# A minibinder against a DUF3785 domain-containing protein

The starting design was a 78-residue helical minibinder, set against a DUF3785 domain-containing protein from Desulfuribacillus.

Target sequence: MEQYTFSYDGKELVLHEGNCIEFYNDEEQPVEGLSLPQILQLLKEYPDVTFDLEYYNGACPSCLAGKEEKAKVFKFLAYNFSVYTLERQYVISSISKDKDATFSQMLKHGKVDNSYSVSVVVCPSCGDYSIEILECEV

Starting design: GPSAFYRGYTKRPRIFLKLAPYLTQAHLDEVMALVKEKLESGGAMSLEELLRRVRAVIPGEEEDDRIEAIRILRESFQ

Predicted complex (target, then binder):
Amino acid sequence: MEQYTFSYDGKELVLHEGNCIEFYNDEEQPVEGLSLPQILQLLKEYPDVTFDLEYYNGACPSCLAGKEEKAKVFKFLAYNFSVYTLERQYVISSISKDKDATFSQMLKHGKVDNSYSVSVVVCPSCGDYSIEILECEV
Amino acid sequence: GPSAFYRGYTKRPRIFLKLAPYLTQAHLDEVMALVKEKLESGGAMSLEELLRRVRAVIPGEEEDDRIEAIRILRESFQ
Repeated sequence: MEQYTFSYDGKELVLHEGNCIEFYNDEEQPVEGLSLPQILQLLKEYPDVTFDLEYYNGACPSCLAGKEEKAKVFKFLAYNFSVYTLERQYVISSISKDKDATFSQMLKHGKVDNSYSVSVVVCPSCGDYSIEILECEV
Repeated sequence: GPSAFYRGYTKRPRIFLKLAPYLTQAHLDEVMALVKEKLESGGAMSLEELLRRVRAVIPGEEEDDRIEAIRILRESFQ
């Protein structure tokens, strides 16, 4: 079973299929051929994954950390990368092993025709996380 | 959309979406760290200082990609 582990604030956080509380694949233009296990493997194999603190307007739906304290903003850890498609079929990601080219370079050579962001957002309190795949603005 | 998390106070997610086509992931990660630094500075880091530091990160990109990345950042903060 694929998983991704990283450390934050002295704690180990483990992303696996069991604690992904939301997997959103762009409903208008869904990416075909890309799964949660593949995303976890991509994160595992890319050496420079760096989660950053982000502040959001809603509490983690699993643990509600900060809600009882009536916080107005809620702390999460986020990492963003891209996946590229040809006719909505997944081809490669911006974090795939041995990839050097930008989307625009691959577009010029006809290897891909669209780009999607992948946002991985992790609750630092309970470790539950979401994945959101959205078509990029061009 | 289903992501209740994604309503942060920062511009970073929108800027990521616009820059991603033009930069390698490694350069994009560095640029987005600089963007975060500017947003957290409370105005102490100017747009021109951000752009100067970004230009230092992306000199290996194609000229057209560099121009577009700089244009996107300038528009995002004006």

The binder lay across the target's strands. Its N-terminal loop rested near target Y56, and helix 1 ran from target D52 and E54 past N80 and S117 to F103. Helix 2 met target Y46, Y79 and F81, while helix 4 reached target T102 and S104. All structures and changes in binding described here were computational predictions, and none was checked by experiment.

Substitutions always refer to the binder. Each variant was compared with the parent sequence, meaning the best design up to that point.

## The N-terminal loop and the first two helices

The first variant combined P21L and P59A. Binder P21, in helix 1, packed against target F103 and shared a backbone hydrogen bond with S104, whereas P59 sat in a loop without lasting contact. The variant was predicted to bind better and became the parent sequence. L21 kept both interactions and also reached target V138, and binder D64 replaced E62 as the salt-bridge partner of target K108. Leucine may have covered this hydrophobic patch more fully, although neither substitution was tested alone.

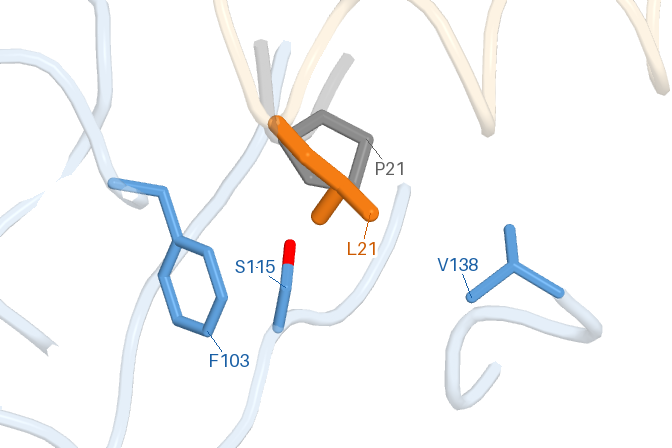
P21L beside target F103, S115 and V138, with the old side chain in gray, the new one in orange and target residues in blue. Dashes in these pictures mark polar contacts in a single prediction; the text goes by what most predictions agree on, which may be fewer bonds.

Y6I and Y22D came next. Binder Y6, in the N-terminal loop, lay against target V121 and hydrogen-bonded to S130, while binder Y22 of helix 1 rested on target S104. Predicted binding was far weaker, and no reliable pose emerged. Losing either aromatic ring could have been responsible.

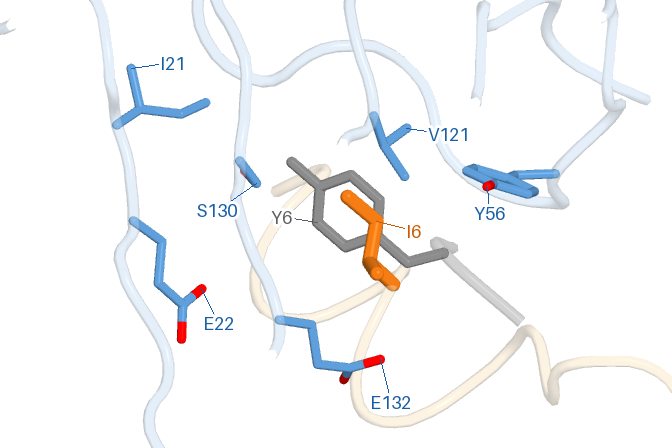
Y6I near target Y56, V121 and S130.

F5D was paired with Q25V. Binder F5 packed on target P61 and F76. Binder Q25, in helix 2, nestled among target Y46, F81, S94 and I95, hydrogen-bonding to S94 and the backbone of N80. This variant ranked far lower and could not be placed with confidence. Valine cannot make glutamine's side-chain hydrogen bonds, and aspartate suits a nonpolar patch poorly, so either substitution might have contributed.

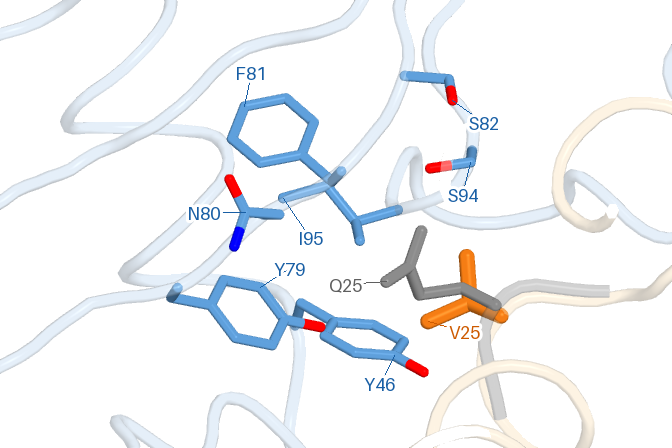
Q25V laid onto the parent's pose, among target Y46, N80, F81, S94 and I95.

K18G removed a helix 1 side chain that only grazed target V138. The ranking stayed about level, and the parent was kept. G18 made no lasting contact, while binder K36 gained interactions with target D52 and L53. The lysine at position 18 apparently added little to the interface.

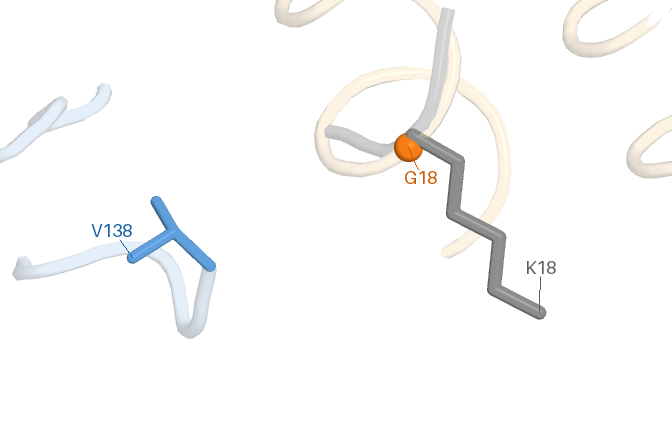
K18G near target V138.

P2F and T24I altered two loop residues with only glancing contacts, P2 with target E22 and E132, and T24 with target D100 and T102. By the model, this variant was less likely to bind. F2 packed against target I21, P61, F76 and S130 and made a backbone hydrogen bond to E22, while I24 remained marginal. These added contacts did not explain the decline.

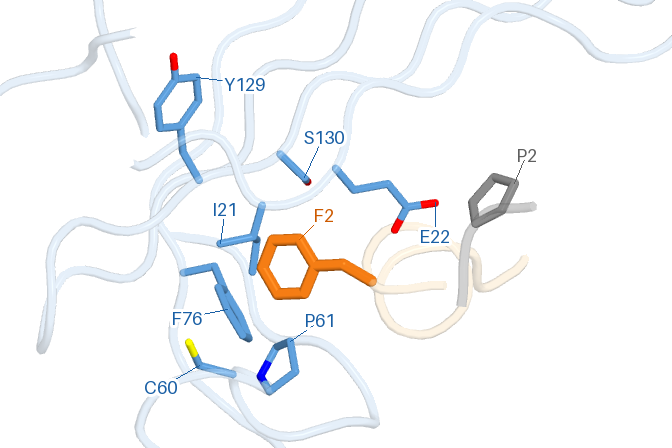
P2F near target I21, P61, F76 and S130, with the old binder laid onto the new pose.

F5I came with Y9K. Binder F5 lay on target P61 and F76, and Y9, in helix 1, had no persistent contact in this parent. Predicted binding was essentially unchanged, and the pair was not kept. I5 only brushed target A59 and P61, while K9 packed on Y56. The ring at position 5 seemed dispensable, unless the lysine made up for it.

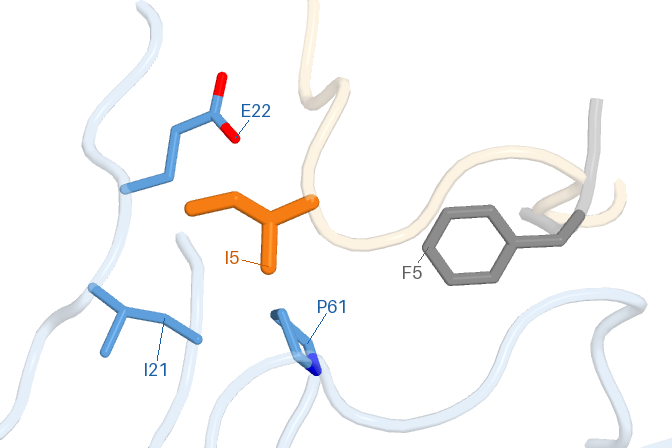
F5I near target I21, E22 and P61, with the old binder laid onto the new pose.

## The surface around target N80 and S117

F16Y and K18I both changed helix 1, where F16 packed on target N80 and K18 skimmed target V138. The pair was expected to reduce affinity sharply. Y16 still met N80, I18 had no steady partner, and binder D29 lost its packing on target Y79. The added hydroxyl may have been hard to accommodate, but the contacts gave no clear cause and K18I could not be excluded.

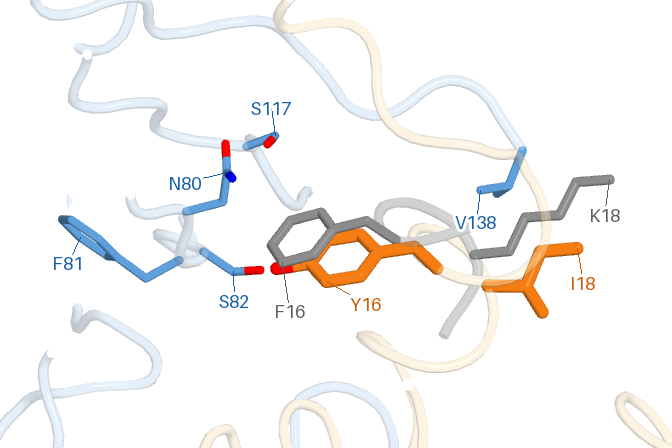
F16Y and K18I with target N80, F81, S82, S117 and V138.

Q25N shortened by one methylene the glutamine that sat among target Y46, F81, S94 and I95 and bonded to N80 and S94. It was predicted to bind much worse, with no dependable pose. Asparagine retains the amide, so reach probably mattered as well as polarity. Valine, also too short, fitted the same explanation.

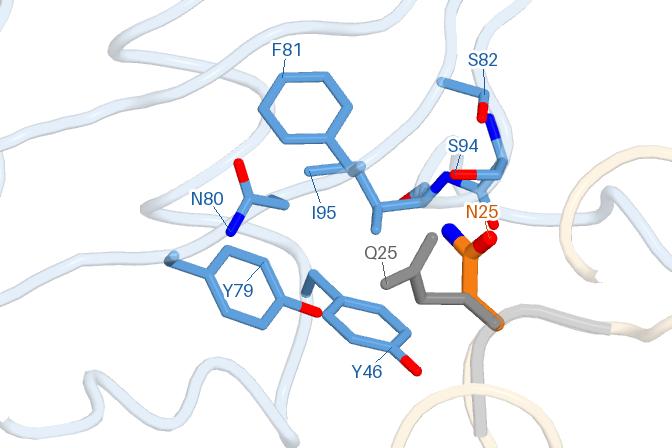
Q25N laid onto the parent's pose, among target Y46, N80, F81, S94 and I95.

L17R replaced a helix 1 leucine in light contact with target S117, C136 and V138. It ranked higher and became the parent sequence. R17 packed on target S117 and C136, and binder K36 formed a salt bridge with target D52. The long side chain may have settled better on this surface, and its charge may have suited the acidic target, although R17 itself formed no salt bridge.

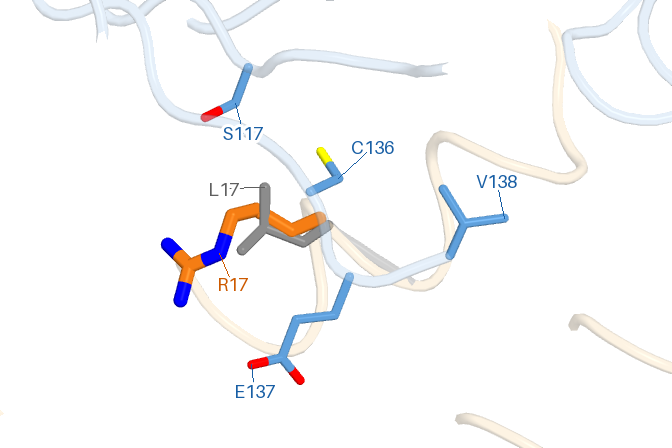
L17R beside target S117, C136, E137 and V138.

S3D was combined with F16L. Binder S3, in the N-terminal loop, grazed target E132, and F16 now packed on target N80, F81 and S117. Predicted binding held about steady, and the parent stayed. D3 lay near the like charge of target E22, and L16 retained only N80. Binder R17 lost its packing, while D64 and D65 gained contacts with target Q105. A smaller nonpolar residue thus seemed tolerable at position 16, and R17's packing alone was unlikely to explain its benefit.

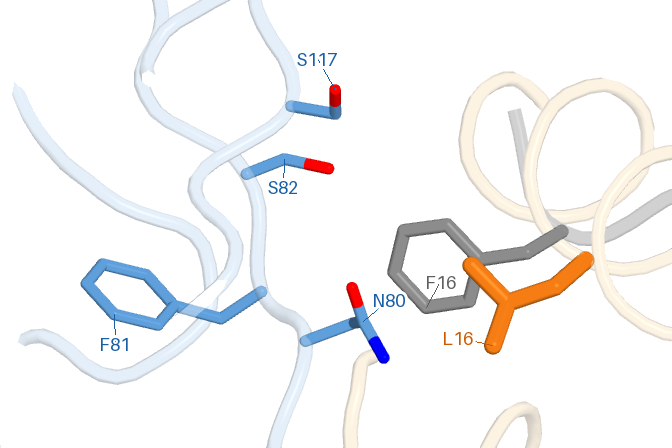
F16L near target N80, F81, S82 and S117.

D29N removed the charge from a helix 2 aspartate that packed on and hydrogen-bonded to target Y79. The variant was predicted to bind worse. N29 made only faint contact with target D48, Y79 and N80. Binder Q25 also lost a hydrogen bond to Y79, and binder K36 lost its salt bridge. A carboxylate probably accepted the tyrosine's hydrogen bond better than an amide could.

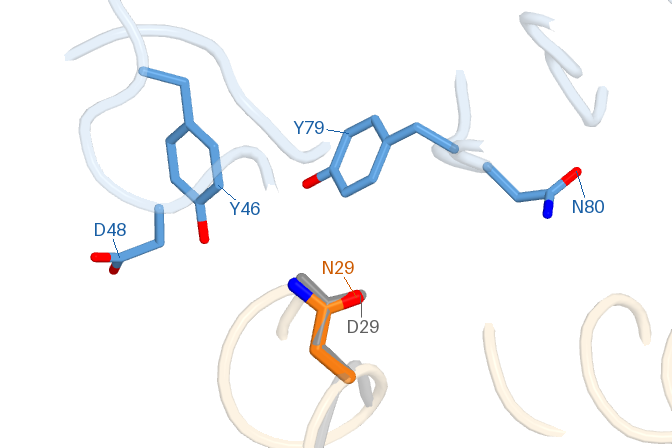
D29N near target Y46, D48, Y79 and N80.

## The edge at target T102 to K108

E61L changed a loop glutamate that lightly touched target T102. The ranking hardly moved, and the substitution was dropped. L61 was equally peripheral, though binder D65 gained packing on T102. This position probably lay too far out for its chemistry to matter much.

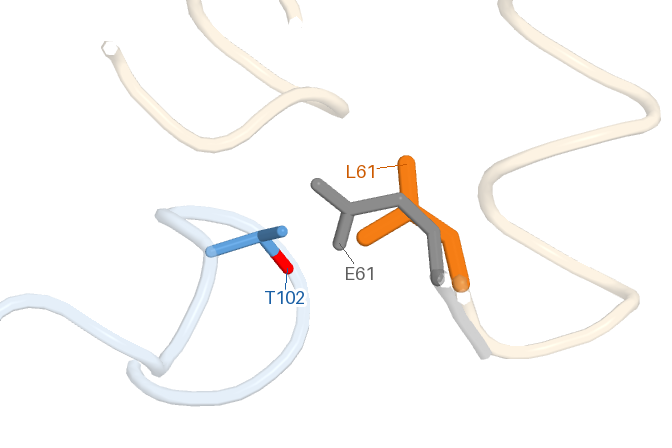
E61L near target T102.

Y22S and D64G were made together. Binder Y22 rested on target S104, and D64, in helix 4, formed a salt bridge with target K108. The model made this variant far less likely to bind. S22 only brushed target T102, and G64 had no stable contact. Binder D65 lost its hydrogen bond to T102, and L21's backbone pairing with S104 gave way to a different hydrogen bond. Both variants lacking Y22 had fared badly, which suggested a role for the ring, but each carried a second substitution. Here glycine may also have loosened helix 4.

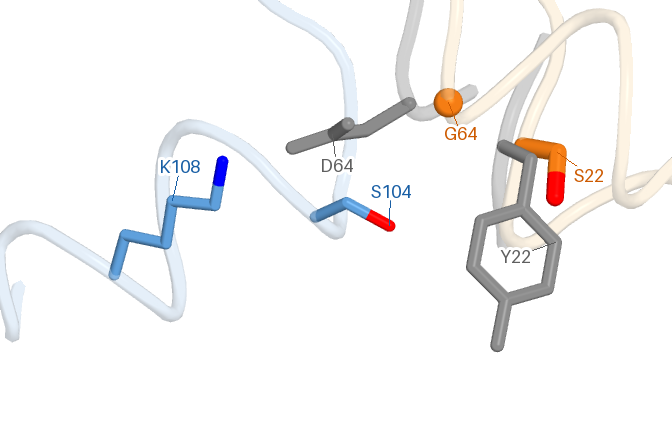
Y22S and D64G near target S104 and K108.

## The strands around target Y56 and E22

P13R replaced a helix 1 proline that had no lasting target contact. It was expected to enhance affinity and became the parent sequence. R13 formed a salt bridge with target E54, hydrogen-bonded to Y56 and S119, and packed on N80. Binder Y9 also settled against target E54 and Y56. Arginine probably had the length and hydrogen-bond donors to use polar groups that proline could not reach, and removing proline may have steadied the helix.

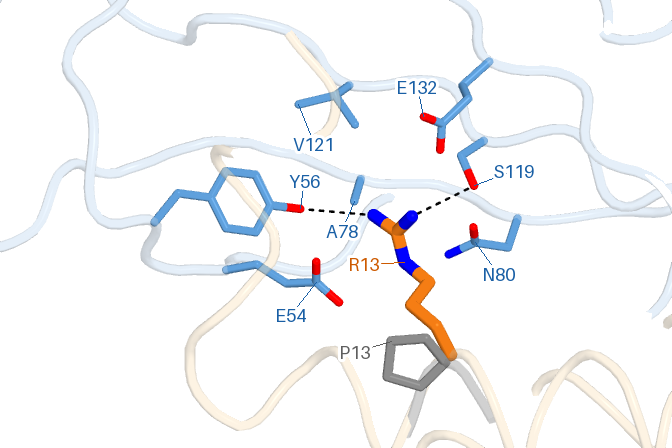
P13R among target E54, Y56, N80, S119 and E132.

F5K was joined by A26P. In this parent, binder F5 only grazed target Y56, and A26 of helix 2 just reached target Y46. Predicted binding was about the same, and neither substitution was kept. K5 formed a salt bridge with target E22, P26 stayed marginal, and binder D64 and D65 gained bonds to target K108 and Q105, respectively. The new contacts brought no evident net benefit.

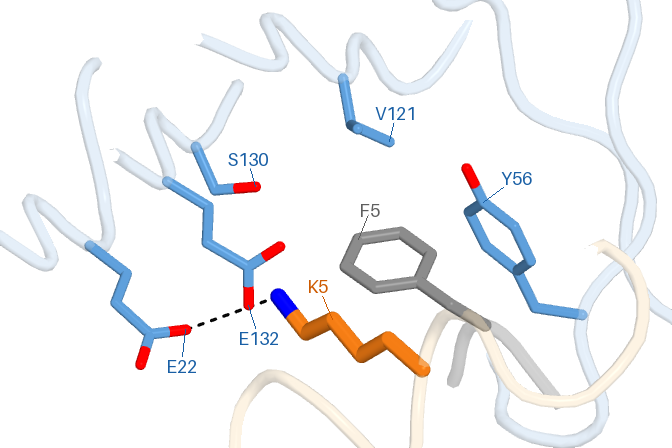
F5K near target E22, Y56, V121 and E132.

F5K was also made alone, again replacing the light contact with target Y56. It ranked level with the parent, which was retained. K5 again paired with target E22, while binder R13 gained a salt bridge to target E132 and lost its packing on N80. An ion pair on an exposed, probably mobile loop may gain little over contact with water.

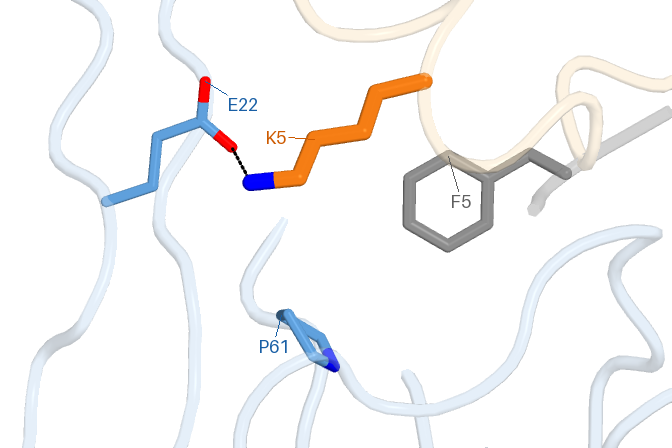
F5K near target E22 and P61, with the old binder laid onto the new pose.

## What the target asks of a binder

The best design overall carried P13R, L17R, P21L and P59A. It ranked far higher than the starting design, and its interface was predicted with confidence.

Final design: GPSAFYRGYTKRRRIFRKLALYLTQAHLDEVMALVKEKLESGGAMSLEELLRRVRAVIAGEEEDDRIEAIRILRESFQ

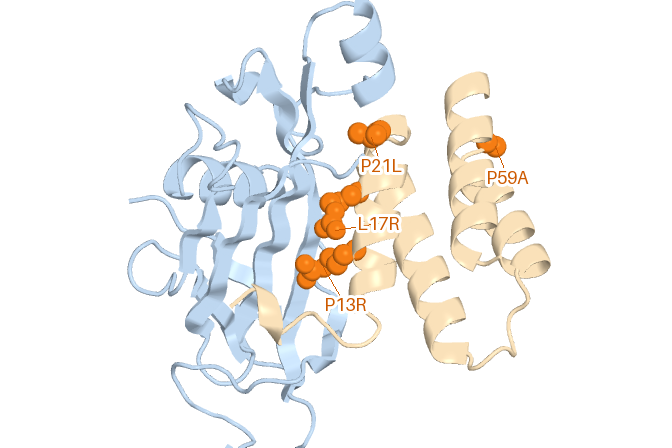
The final complex, with the target in pale blue, the binder in pale orange and the side chains that differ from the start as orange spheres.

The predictions favored a binder anchored through helices 1 and 2. Single substitutions supported glutamine at position 25, long enough to bond to target N80 and S94, and aspartate at 29 for target Y79. They also supported arginine at 13, facing target E54, Y56 and S119, and at 17, over target S117 and C136.

Paired substitutions gave less certain support for leucine at 21 against target F103, tyrosine at 22 against target S104, and a nonpolar residue at 16 against target N80. Binder R12, paired with target D52 and E54, and binder D65, bonded to target T102 and S104, also lined the interface but were never varied.

The predictions argued against shortening Q25 or neutralizing D29. They also warranted caution with the pairs that removed Y22 or combined F16Y with K18I. Extra contacts from the N-terminal loop, whether hydrophobic or charged, brought no predicted gain.